Student: Which surface of the target does this antibody Fv cover?

Tutor: A mostly helical face of a carrier domain-containing protein from Acetobacteraceae, along with neighbouring loops. All structures and outcomes here come from prediction, so real binding may differ.

Student: Residues are numbered sequentially along each chain. The target is: MLQLAAIPSIPHLPRLRTVLCDVLGVPHAKASLDLDLAEALACDEHDRHEVVVAMDVHYGIAVRDDEVEACETIADILRLVAAKHAQERRLYN

The starting heavy and light chains are: VH: QVQLVQSGAEVKETGESLNISCKVSGNSSTNFIISWVRQMPGNGLEWMGRIDSKHSITNYRPSFQGHVTISADKSTSTAYLQWRSLKASDTAMYYCARLLYTSGKKKTSIKALDIWGQGTMVTVSS VL: EIVMTQSPLTLPVTPGAPASISCRSSQSLLGSNGYNYLDWYLQKPGQSPQLLIYLASKRFSGVPDRFSGSGSGTDFTLKISRVEAEDVGVYYCMQNRFGRDFGQGTRLEIK

Modelled complex:
């Protein structure tokens, strides 16, 4: 668990889901976490890279393209981002 | 037509608090992403952090984390940079800049700082 | 953090002559989409910075065609084909692939 006193702007998980829906063009009402990126959402390499851009733009989190390429669902992206956020907190506090 | 108008120059003493503002005018949307950039006297540009007003997400360069607070008020289309206790080393010119960014499926995103405020000079004497 | 190194730090140029400014990054700025996340900014004396080039090579609206950007990966160049008096100022590259880091600046001077 990260230090609570050192977390000035925690990414809100529902807000992260909203950001991903905006990037992937998914209506929020239809955004199931288990939706398959390739099959259900037709995400290609370009769409996956736009997720990398969004994580940088909104969270300042450095996510590599190969890390998003390994994700199969929206939930996988959420877990990846959460892990990156937790790692960043340990390094700076 | 979008403009970023910053609050006026500040002359302060160490230990005082300060809140400077950056108003986004000419924008039909209350959603904006604003970065703050510091330029110390005689030095280059230094990105400090940003606020995404739509998602209420803020992030900072690690060296500024805990030293400043970045916030926004969507109702007034205004971003803020705040200090609780100024140091002499906070003497600098501070710019706000808008991130040119749009999201959406099949769009190629741009992440450039396309519109800059006029700057706010902050002078902190000890 | 990506270290951005510009050269030269000061560039005196005769009016009408070409100028070239180098920017090197400590990590690749090339995305899987084939674009390089490198911008160029100009800060004229007494003014706010202004965007010149984005995605390494794309001129921002209103920027004269004498400005061009090139390069890929870790090595980038801004060129001015014929320097004019209004081009005086400090030129900054900025990476925005992972976070945001400015180069130290190149001051262009007319001799």
């Amino acid at each position: 668990m990260l230090q609570l006193a050192a977390i000035p702007s925690i990414p809100h998980l529902p807000r992260l889901r909203t950001v991903l829906c905006d990037v992937l063009g998914v209506p929020h009402a239809k955004a199931s976490l288990d939706l398959d990126l390739a099959e259900a959402l037709a995400c290609d390499e370009h769409d996956r890279h736009e997720v990398v851009v969004a994580m940088d733009v909104h969270y300042g989190i450095a996510v590599r393209d190969d890390e998003v390429e390994a994700c199969e669902t929206i939930a996988d992206i959420l877990r990846l981002v959460a892990a990156k956020h937790a790692q960043e907190r340990r390094l700076y506090n | 037509q979008v403009q970023l108008v910053q609050s006026g120059a500040e002359v302060k003493e160490t230990g005082e608090s300060l809140n400077i503002s950056c108003k986004v005018s000419g924008n039909s949307s209350t959603n904006f992403i604003i970065s703050w950039v510091r330029q110390m006297p005689g030095n280059g540009l230094e990105w400090m952090g940003r606020i995404d007003s739509k998602h209420s997400i803020t992030n900072y360069r690690p060296s500024f984390q805990g030293h400043v607070t970045i916030s926004a008020d969507k109702s007034t289309s205004t971003a803020y940079l705040q200090w609780r206790s100024l140091k002499a080393s906070d003497t600098a010119m501070y710019y706000c800049a808008r991130l040119l960014y749009t999201s959406g499926k099949k769009k190629t995103s741009i992440k450039a700082l396309d519109i800059w405020g006029q700057g706010t000079m902050v002078t902190v004497s000890s | 953090e990506i270290v951005m190194t510009q050269s030269p730090l000061t560039l005196p140029v005769t009016p009408g002559a070409p100028a070239s400014i180098s920017c090197r990054s400590s990590q690749s700025l090339l995305g899987s989409n084939g674009y390089n996340y490198l911008d160029w900014y100009l800060q004229k004396p007494g003014q706010s910075p202004q965007l010149l080039i984005y995605l390494a090579s794309k001129r921002f609206s209103g920027v004269p065609d004498r400005f061009s950007g090139s390069g890929s990966g870790t090595d980038f160049t801004l060129k001015i084909s014929r320097v004019e008096a209004e081009d005086v100022g400090v030129y900054y590259c900025m990476q925005n692939r992972f976070g945001r880091d400015f180069g130290q600046g190149t001051r262009l001077e007319i001799k």

True or false: heavy Arg50Lys + Asp52Asn + Asn59Leu + Ser109Asp would outperform this parent sequence.

Tutor: False, it is predicted to do far worse, with no reliable placement on the target. In the parent, heavy Arg50 hydrogen-bonds to the backbone of target Asp56 and Val57, heavy Asp52 bonds to target His58, and heavy Asn59 rests against target Tyr59 and Gly60. Heavy Ser109 bonds to target Glu50, which might repel aspartate, but no single mutation can be blamed.

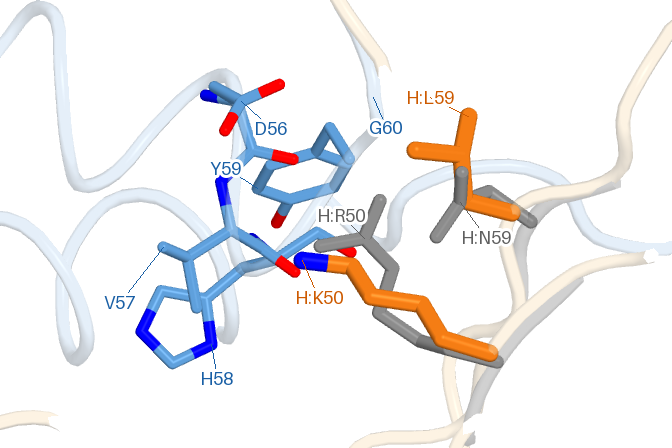
Heavy Arg50Lys and Asn59Leu overlaid on the parent pose near target Asp56 to Gly60, with old side chains gray, new ones orange and target residues blue. Only one of the repeated predictions is pictured each time, with dashes for its possible hydrogen bonds; the text counts only contacts that most of the models share.

Student: Is heavy Lys111Arg bad news for binding?

Tutor: Yes, very bad in the prediction, which finds no dependable pose. This CDR-H3 lysine lies against target Val53 and Val57 and forms a salt bridge with Asp56. Arginine keeps the charge, so its broader tip may be the problem.

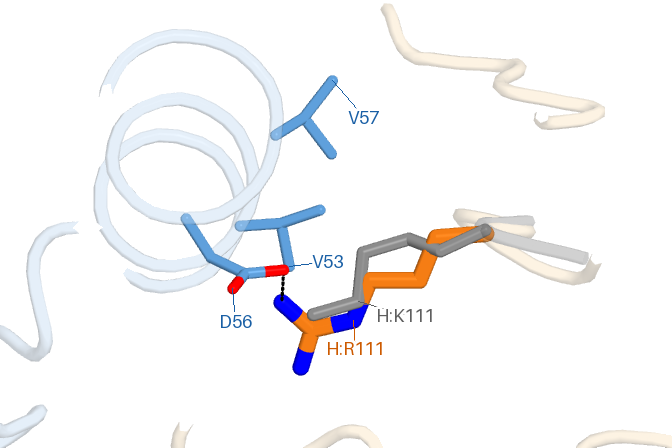
Heavy Lys111Arg beside target Val53, Asp56 and Val57.

Student: Is the interaction likely to be reinforced by heavy Lys111Asn?

Tutor: No, likely severely undermined, with the modelled pose uncertain. Short, neutral asparagine cannot form the salt bridge. Together with arginine, it suggests this site needs both charge and a slender shape.

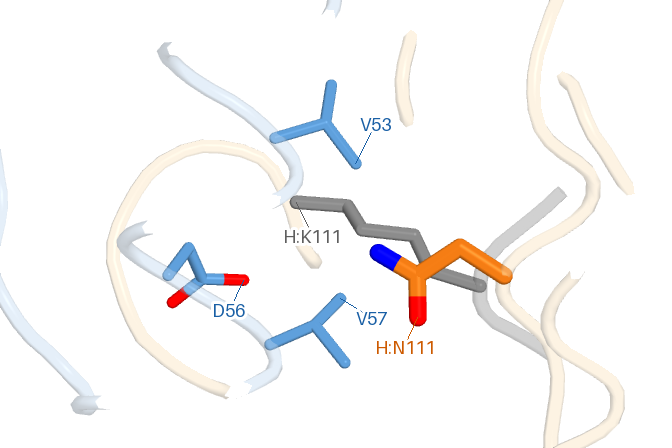
Heavy Lys111Asn beside target Val53, Asp56 and Val57.

Student: True or false: heavy Leu99Ile with light Ser32Asn + Asn33Gly + Gly99Arg would beat the parent.

Tutor: False, it is expected to fall far behind, without a settled pose. Heavy Leu99 normally touches target Val57, while light Ser32, Asn33 and Gly99 meet target Asp65, His49 and Asp56, respectively. Any of those contacts could suffer.

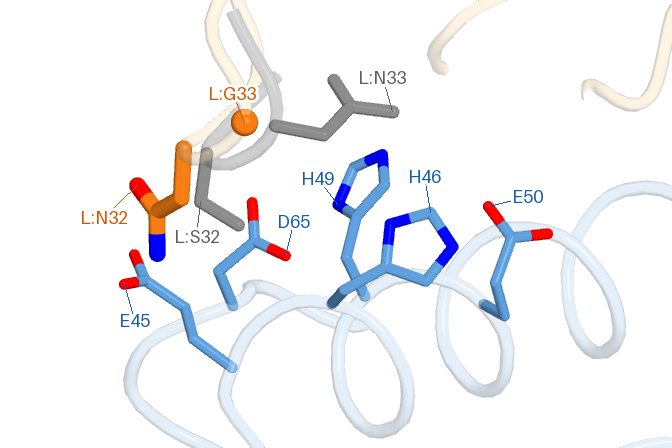
Light Ser32Asn and Asn33Gly overlaid on the parent pose near target Glu45, His49 and Asp65.

Student: Does heavy His55Lys spell trouble?

Tutor: Yes, it is predicted to be much worse and cannot be placed reliably. This CDR-H2 histidine sits against target Thr18 and Val19, its backbone bonding to Arg15. Lysine's positive charge may be unwelcome so near that arginine.

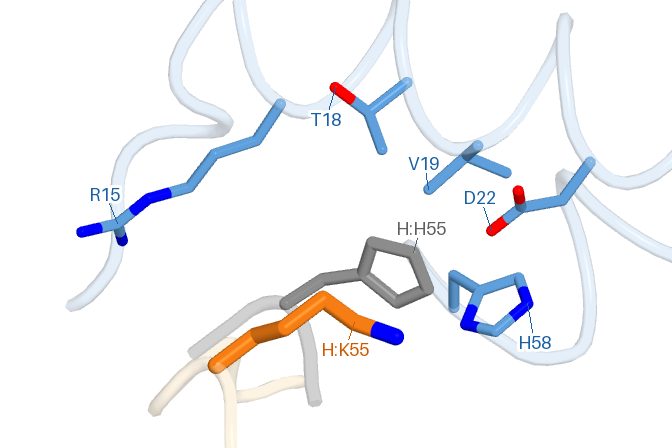
Heavy His55Lys overlaid on the parent pose near target Arg15, Thr18 and Val19.

Student: Would heavy Lys54Arg + Tyr101Met + Lys106Ile with light Phe98Gln strengthen the interaction?

Tutor: No, predicted binding drops sharply and the pose is unresolved. Two aromatic contacts are replaced: heavy Tyr101 on target Val57 and His58, and light Phe98 on target Ala62. Heavy Lys54's salt bridge to target Asp22 may also suffer, whereas heavy Lys106 has little contact to lose.

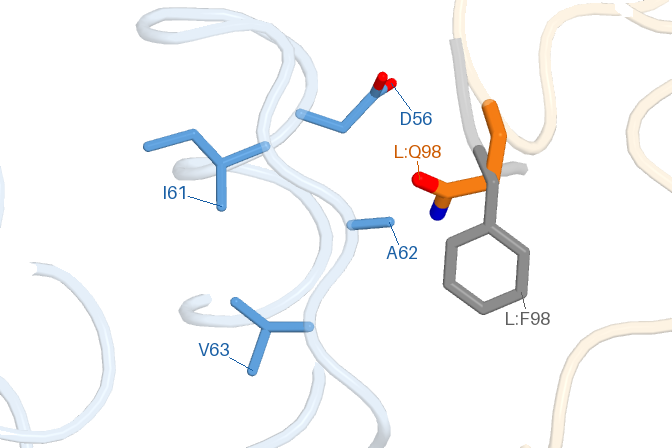
Light Phe98Gln near target Ile61, Ala62 and Val63.

Student: True or false: heavy Asn59Ser + Ser103Tyr + Lys107Tyr + Lys111Val would outperform the parent.

Tutor: False, the model puts it far below, with no trustworthy pose. Valine cannot keep the salt bridge to target Asp56, which might be explanation enough. But heavy Asn59 and Lys107 also touch the target, the latter at His46, while heavy Ser103 has no stable contact.

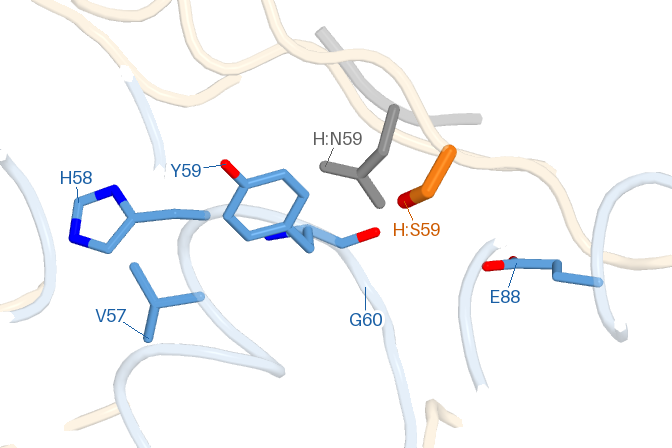
Heavy Asn59Ser near target His58, Tyr59 and Gly60.

Student: Is heavy His55Asp + Tyr101Ser + Lys111Tyr with light Arg97Asn bad news?

Tutor: Yes, a large predicted loss, with no clear docking. It removes heavy Tyr101's ring and two salt bridges, heavy Lys111 to target Asp56 and light Arg97 to target Asp65. That leaves no way to judge the aspartate near target Arg15.

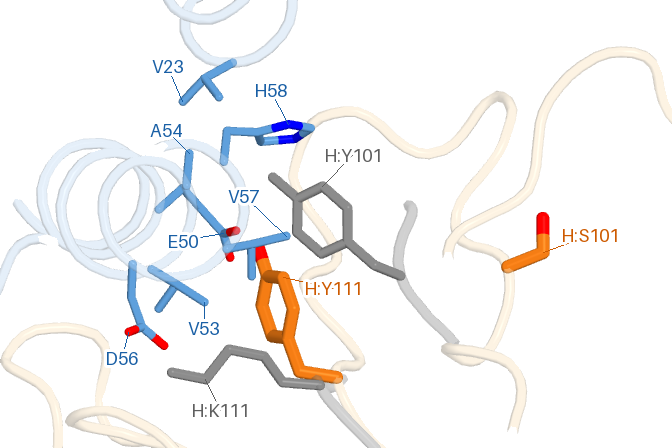
Heavy Lys111Tyr and Tyr101Ser near target Val53, Asp56, Val57 and His58.

Student: Is light Asn96Arg likely to reinforce binding?

Tutor: No, it is expected to weaken it greatly, leaving the pose in doubt. This CDR-L3 asparagine only grazes target Asp56, so the contacts don't explain the loss. Perhaps arginine disturbs the loop.

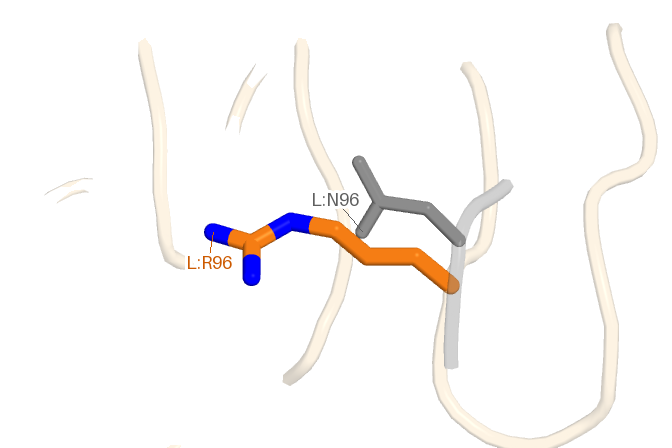
Light Asn96Arg, with no target residue near enough to draw.

Student: True or false: heavy Asp52Glu + Ile57His + Lys105Thr + Lys111Val would do better than the parent.

Tutor: False, it is predicted to be far poorer, without a credible pose. Removing the lysines forfeits salt bridges to target Asp47 and Asp56. The other mutations alter residues touching target His58 and Tyr59, so the causes cannot be separated.

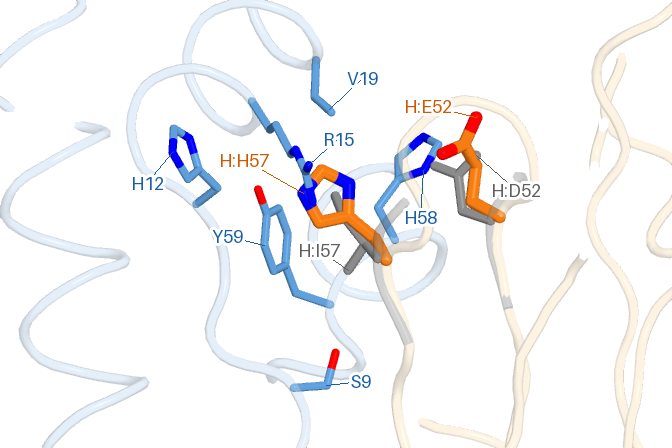
Heavy Ile57His and Asp52Glu overlaid on the parent pose near target His58 and Tyr59.

Student: Does heavy Tyr101Ile hurt?

Tutor: Yes, badly, according to a prediction that settles on no pose. Isoleucine is hydrophobic too, but probably cannot cover target Val57 and His58 as the long, flat ring does.

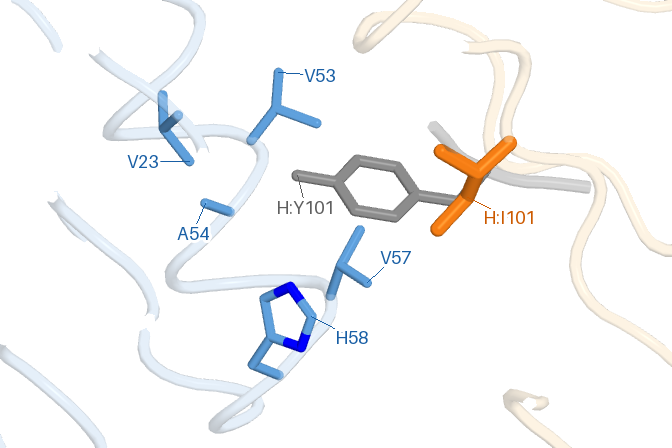
Heavy Tyr101Ile overlaid on the parent pose near target Val53, Val57 and His58.

Student: Would heavy Asp52Asn + Ser56Tyr + Lys106Tyr with light Gly99Thr tighten the interaction?

Tutor: No, predicted binding is weaker. Heavy Asn52 bonds to the backbone of target His58, but neither tyrosine finds a lasting contact, and light Thr99 loses glycine's bond to target Asp56. Heavy-chain links to target Arg15 and Asp22 also go, apparently outweighing new contacts with Leu13, Pro14 and Tyr59.

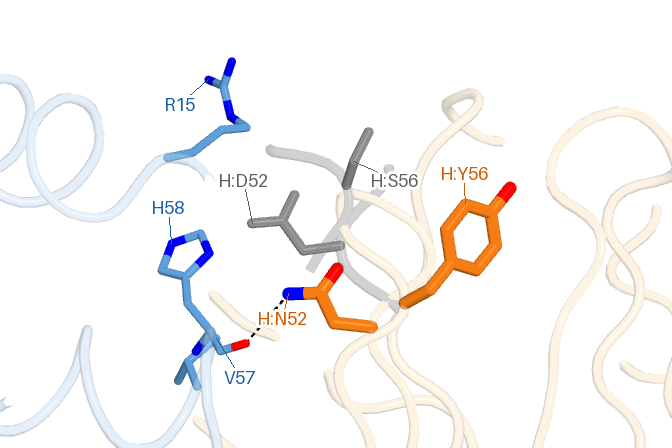
Heavy Asp52Asn and Ser56Tyr near target Arg15, Val57 and His58.

Student: True or false: heavy Lys105Arg would outperform the parent.

Tutor: True, it is predicted to bind better and becomes the parent sequence. Like lysine, this CDR-H3 arginine pairs with target Asp47 and bonds to the backbone of Leu41 and Ala42. It adds backbone bonds at target Val23 and Leu24 and lies against Leu24 and Cys43. Its extra hydrogen-bond donors probably suit these backbone carbonyls, although heavy Lys107 loses its bond to target His46.

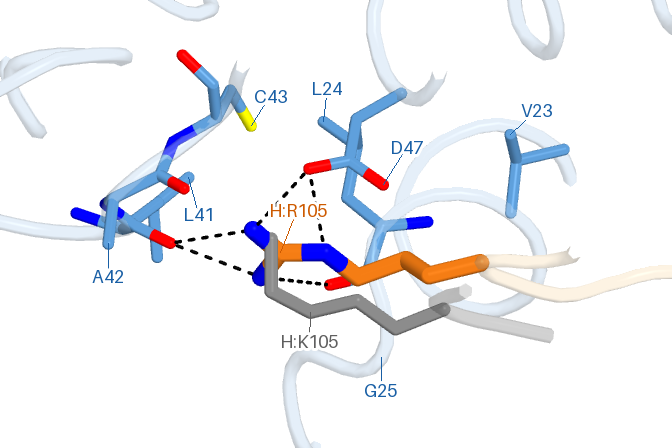
Heavy Lys105Arg among target Val23, Leu24, Leu41, Ala42, Cys43 and Asp47.

Student: Is heavy Asp52Gln + His55Glu + Lys106Asn with light Tyr35Asn bad news?

Tutor: No, the prediction is good news, and this becomes the parent sequence. The pose shifts and the bonds to target Asp22 go. Heavy Glu55 now forms a salt bridge with target Arg15 and a hydrogen bond with Tyr59, while heavy Gln52 leans on target His58 and bonds to its backbone. Heavy Asn106 only brushes the target, and light Asn35 makes no stable contact. The new charge pair is a plausible reason, but no variant isolates it.

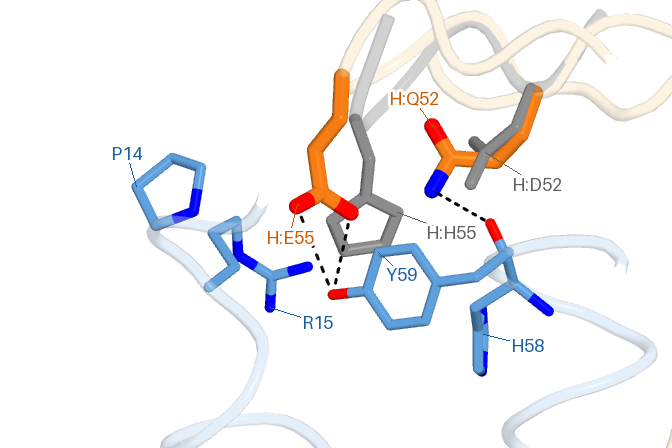
Heavy His55Glu and Asp52Gln near target Arg15, His58 and Tyr59, with the old binder overlaid on the new pose.

Student: Is the interaction likely to be reinforced by light Tyr37Thr?

Tutor: No, likely undermined in the model, so the parent stays. This CDR-L1 tyrosine hydrogen-bonds to target His49 and rests against both it and Val53. Threonine keeps a hydroxyl but seems too short to reach them, and heavy Thr108 also loses its bonds to target Glu50.

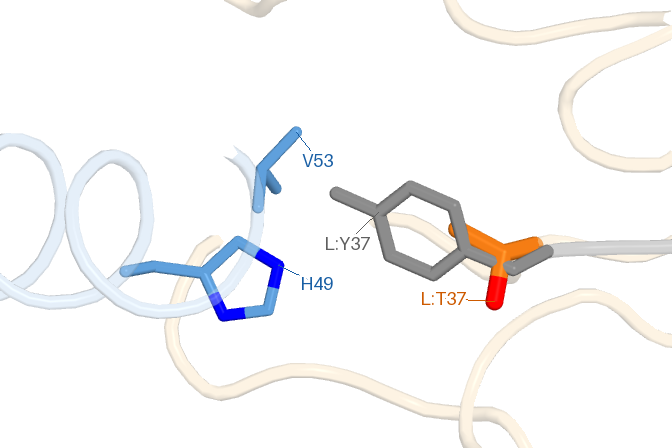
Light Tyr37Thr near target His49 and Val53.

Student: True or false: heavy Ile33Met + Arg50Ile + Leu99Trp with light Asn33Leu would beat the parent.

Tutor: False, it is expected to do far worse, with no convincing placement. Heavy Ile33 and Leu99 both touch target Val57, where tryptophan may not fit. The other replacements cannot make the side-chain hydrogen bonds of heavy Arg50 to the target backbone or light Asn33 to target His49.

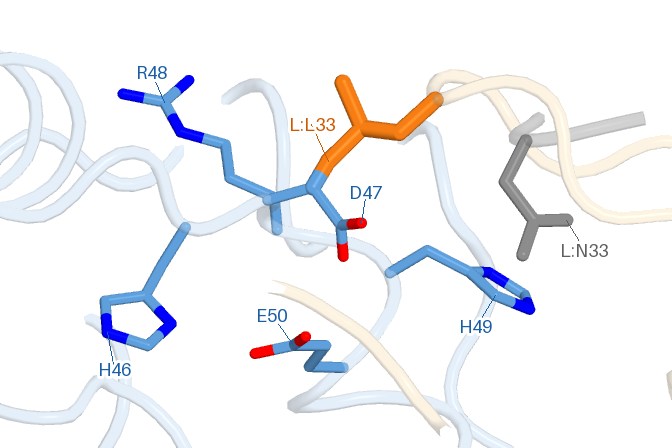
Light Asn33Leu near target His46, His49 and Glu50.

Student: Does heavy Leu99Phe harm binding?

Tutor: Yes, severely, in the prediction. Phenylalanine still touches target Val57, but heavy Arg50 loses its bond to target His58, and heavy Glu55 lets go of target Tyr59. The larger ring may push neighbouring contacts out of line.

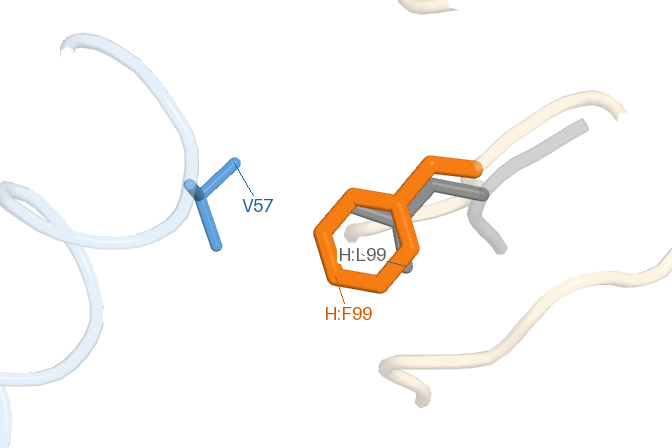
Heavy Leu99Phe beside target Val57.

Student: Which design comes out best overall?

Tutor: The one carrying heavy Asp52Gln + His55Glu + Lys105Arg + Lys106Asn with light Tyr35Asn. It is predicted to bind far better than the start, with moderate confidence in its interface. Its chains are: VH: QVQLVQSGAEVKETGESLNISCKVSGNSSTNFIISWVRQMPGNGLEWMGRIQSKESITNYRPSFQGHVTISADKSTSTAYLQWRSLKASDTAMYYCARLLYTSGRNKTSIKALDIWGQGTMVTVSS VL: EIVMTQSPLTLPVTPGAPASISCRSSQSLLGSNGNNYLDWYLQKPGQSPQLLIYLASKRFSGVPDRFSGSGSGTDFTLKISRVEAEDVGVYYCMQNRFGRDFGQGTRLEIK

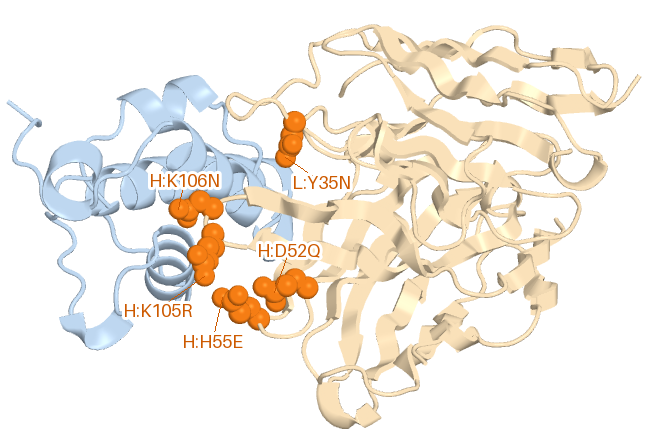
The final complex, with the target pale blue, the binder pale orange and side chains that differ from the start as orange spheres.

Student: So what does this target want from a binder?

Tutor: The predictions favor a close hydrophobic fit over target Val53 and Val57, from heavy Leu99 and Tyr101 and light Tyr37, whose hydroxyl also reaches target His49. Around that patch they favor complementary charges: heavy Lys111 and light Arg100 at target Asp56, light Arg97 at target Asp65, and probably heavy Glu55 at target Arg15. Heavy Arg50 and Gln52 supply hydrogen bonds to the target's backbone. Arginine is favored at heavy 105, although its contacts are not among those that persist in the final pose.

The predictions argue against replacing heavy Lys111, even with arginine, putting phenylalanine at heavy 99, or trimming the tyrosines at heavy 101 and light 37. They also disfavor lysine at heavy 55 and arginine at light 96.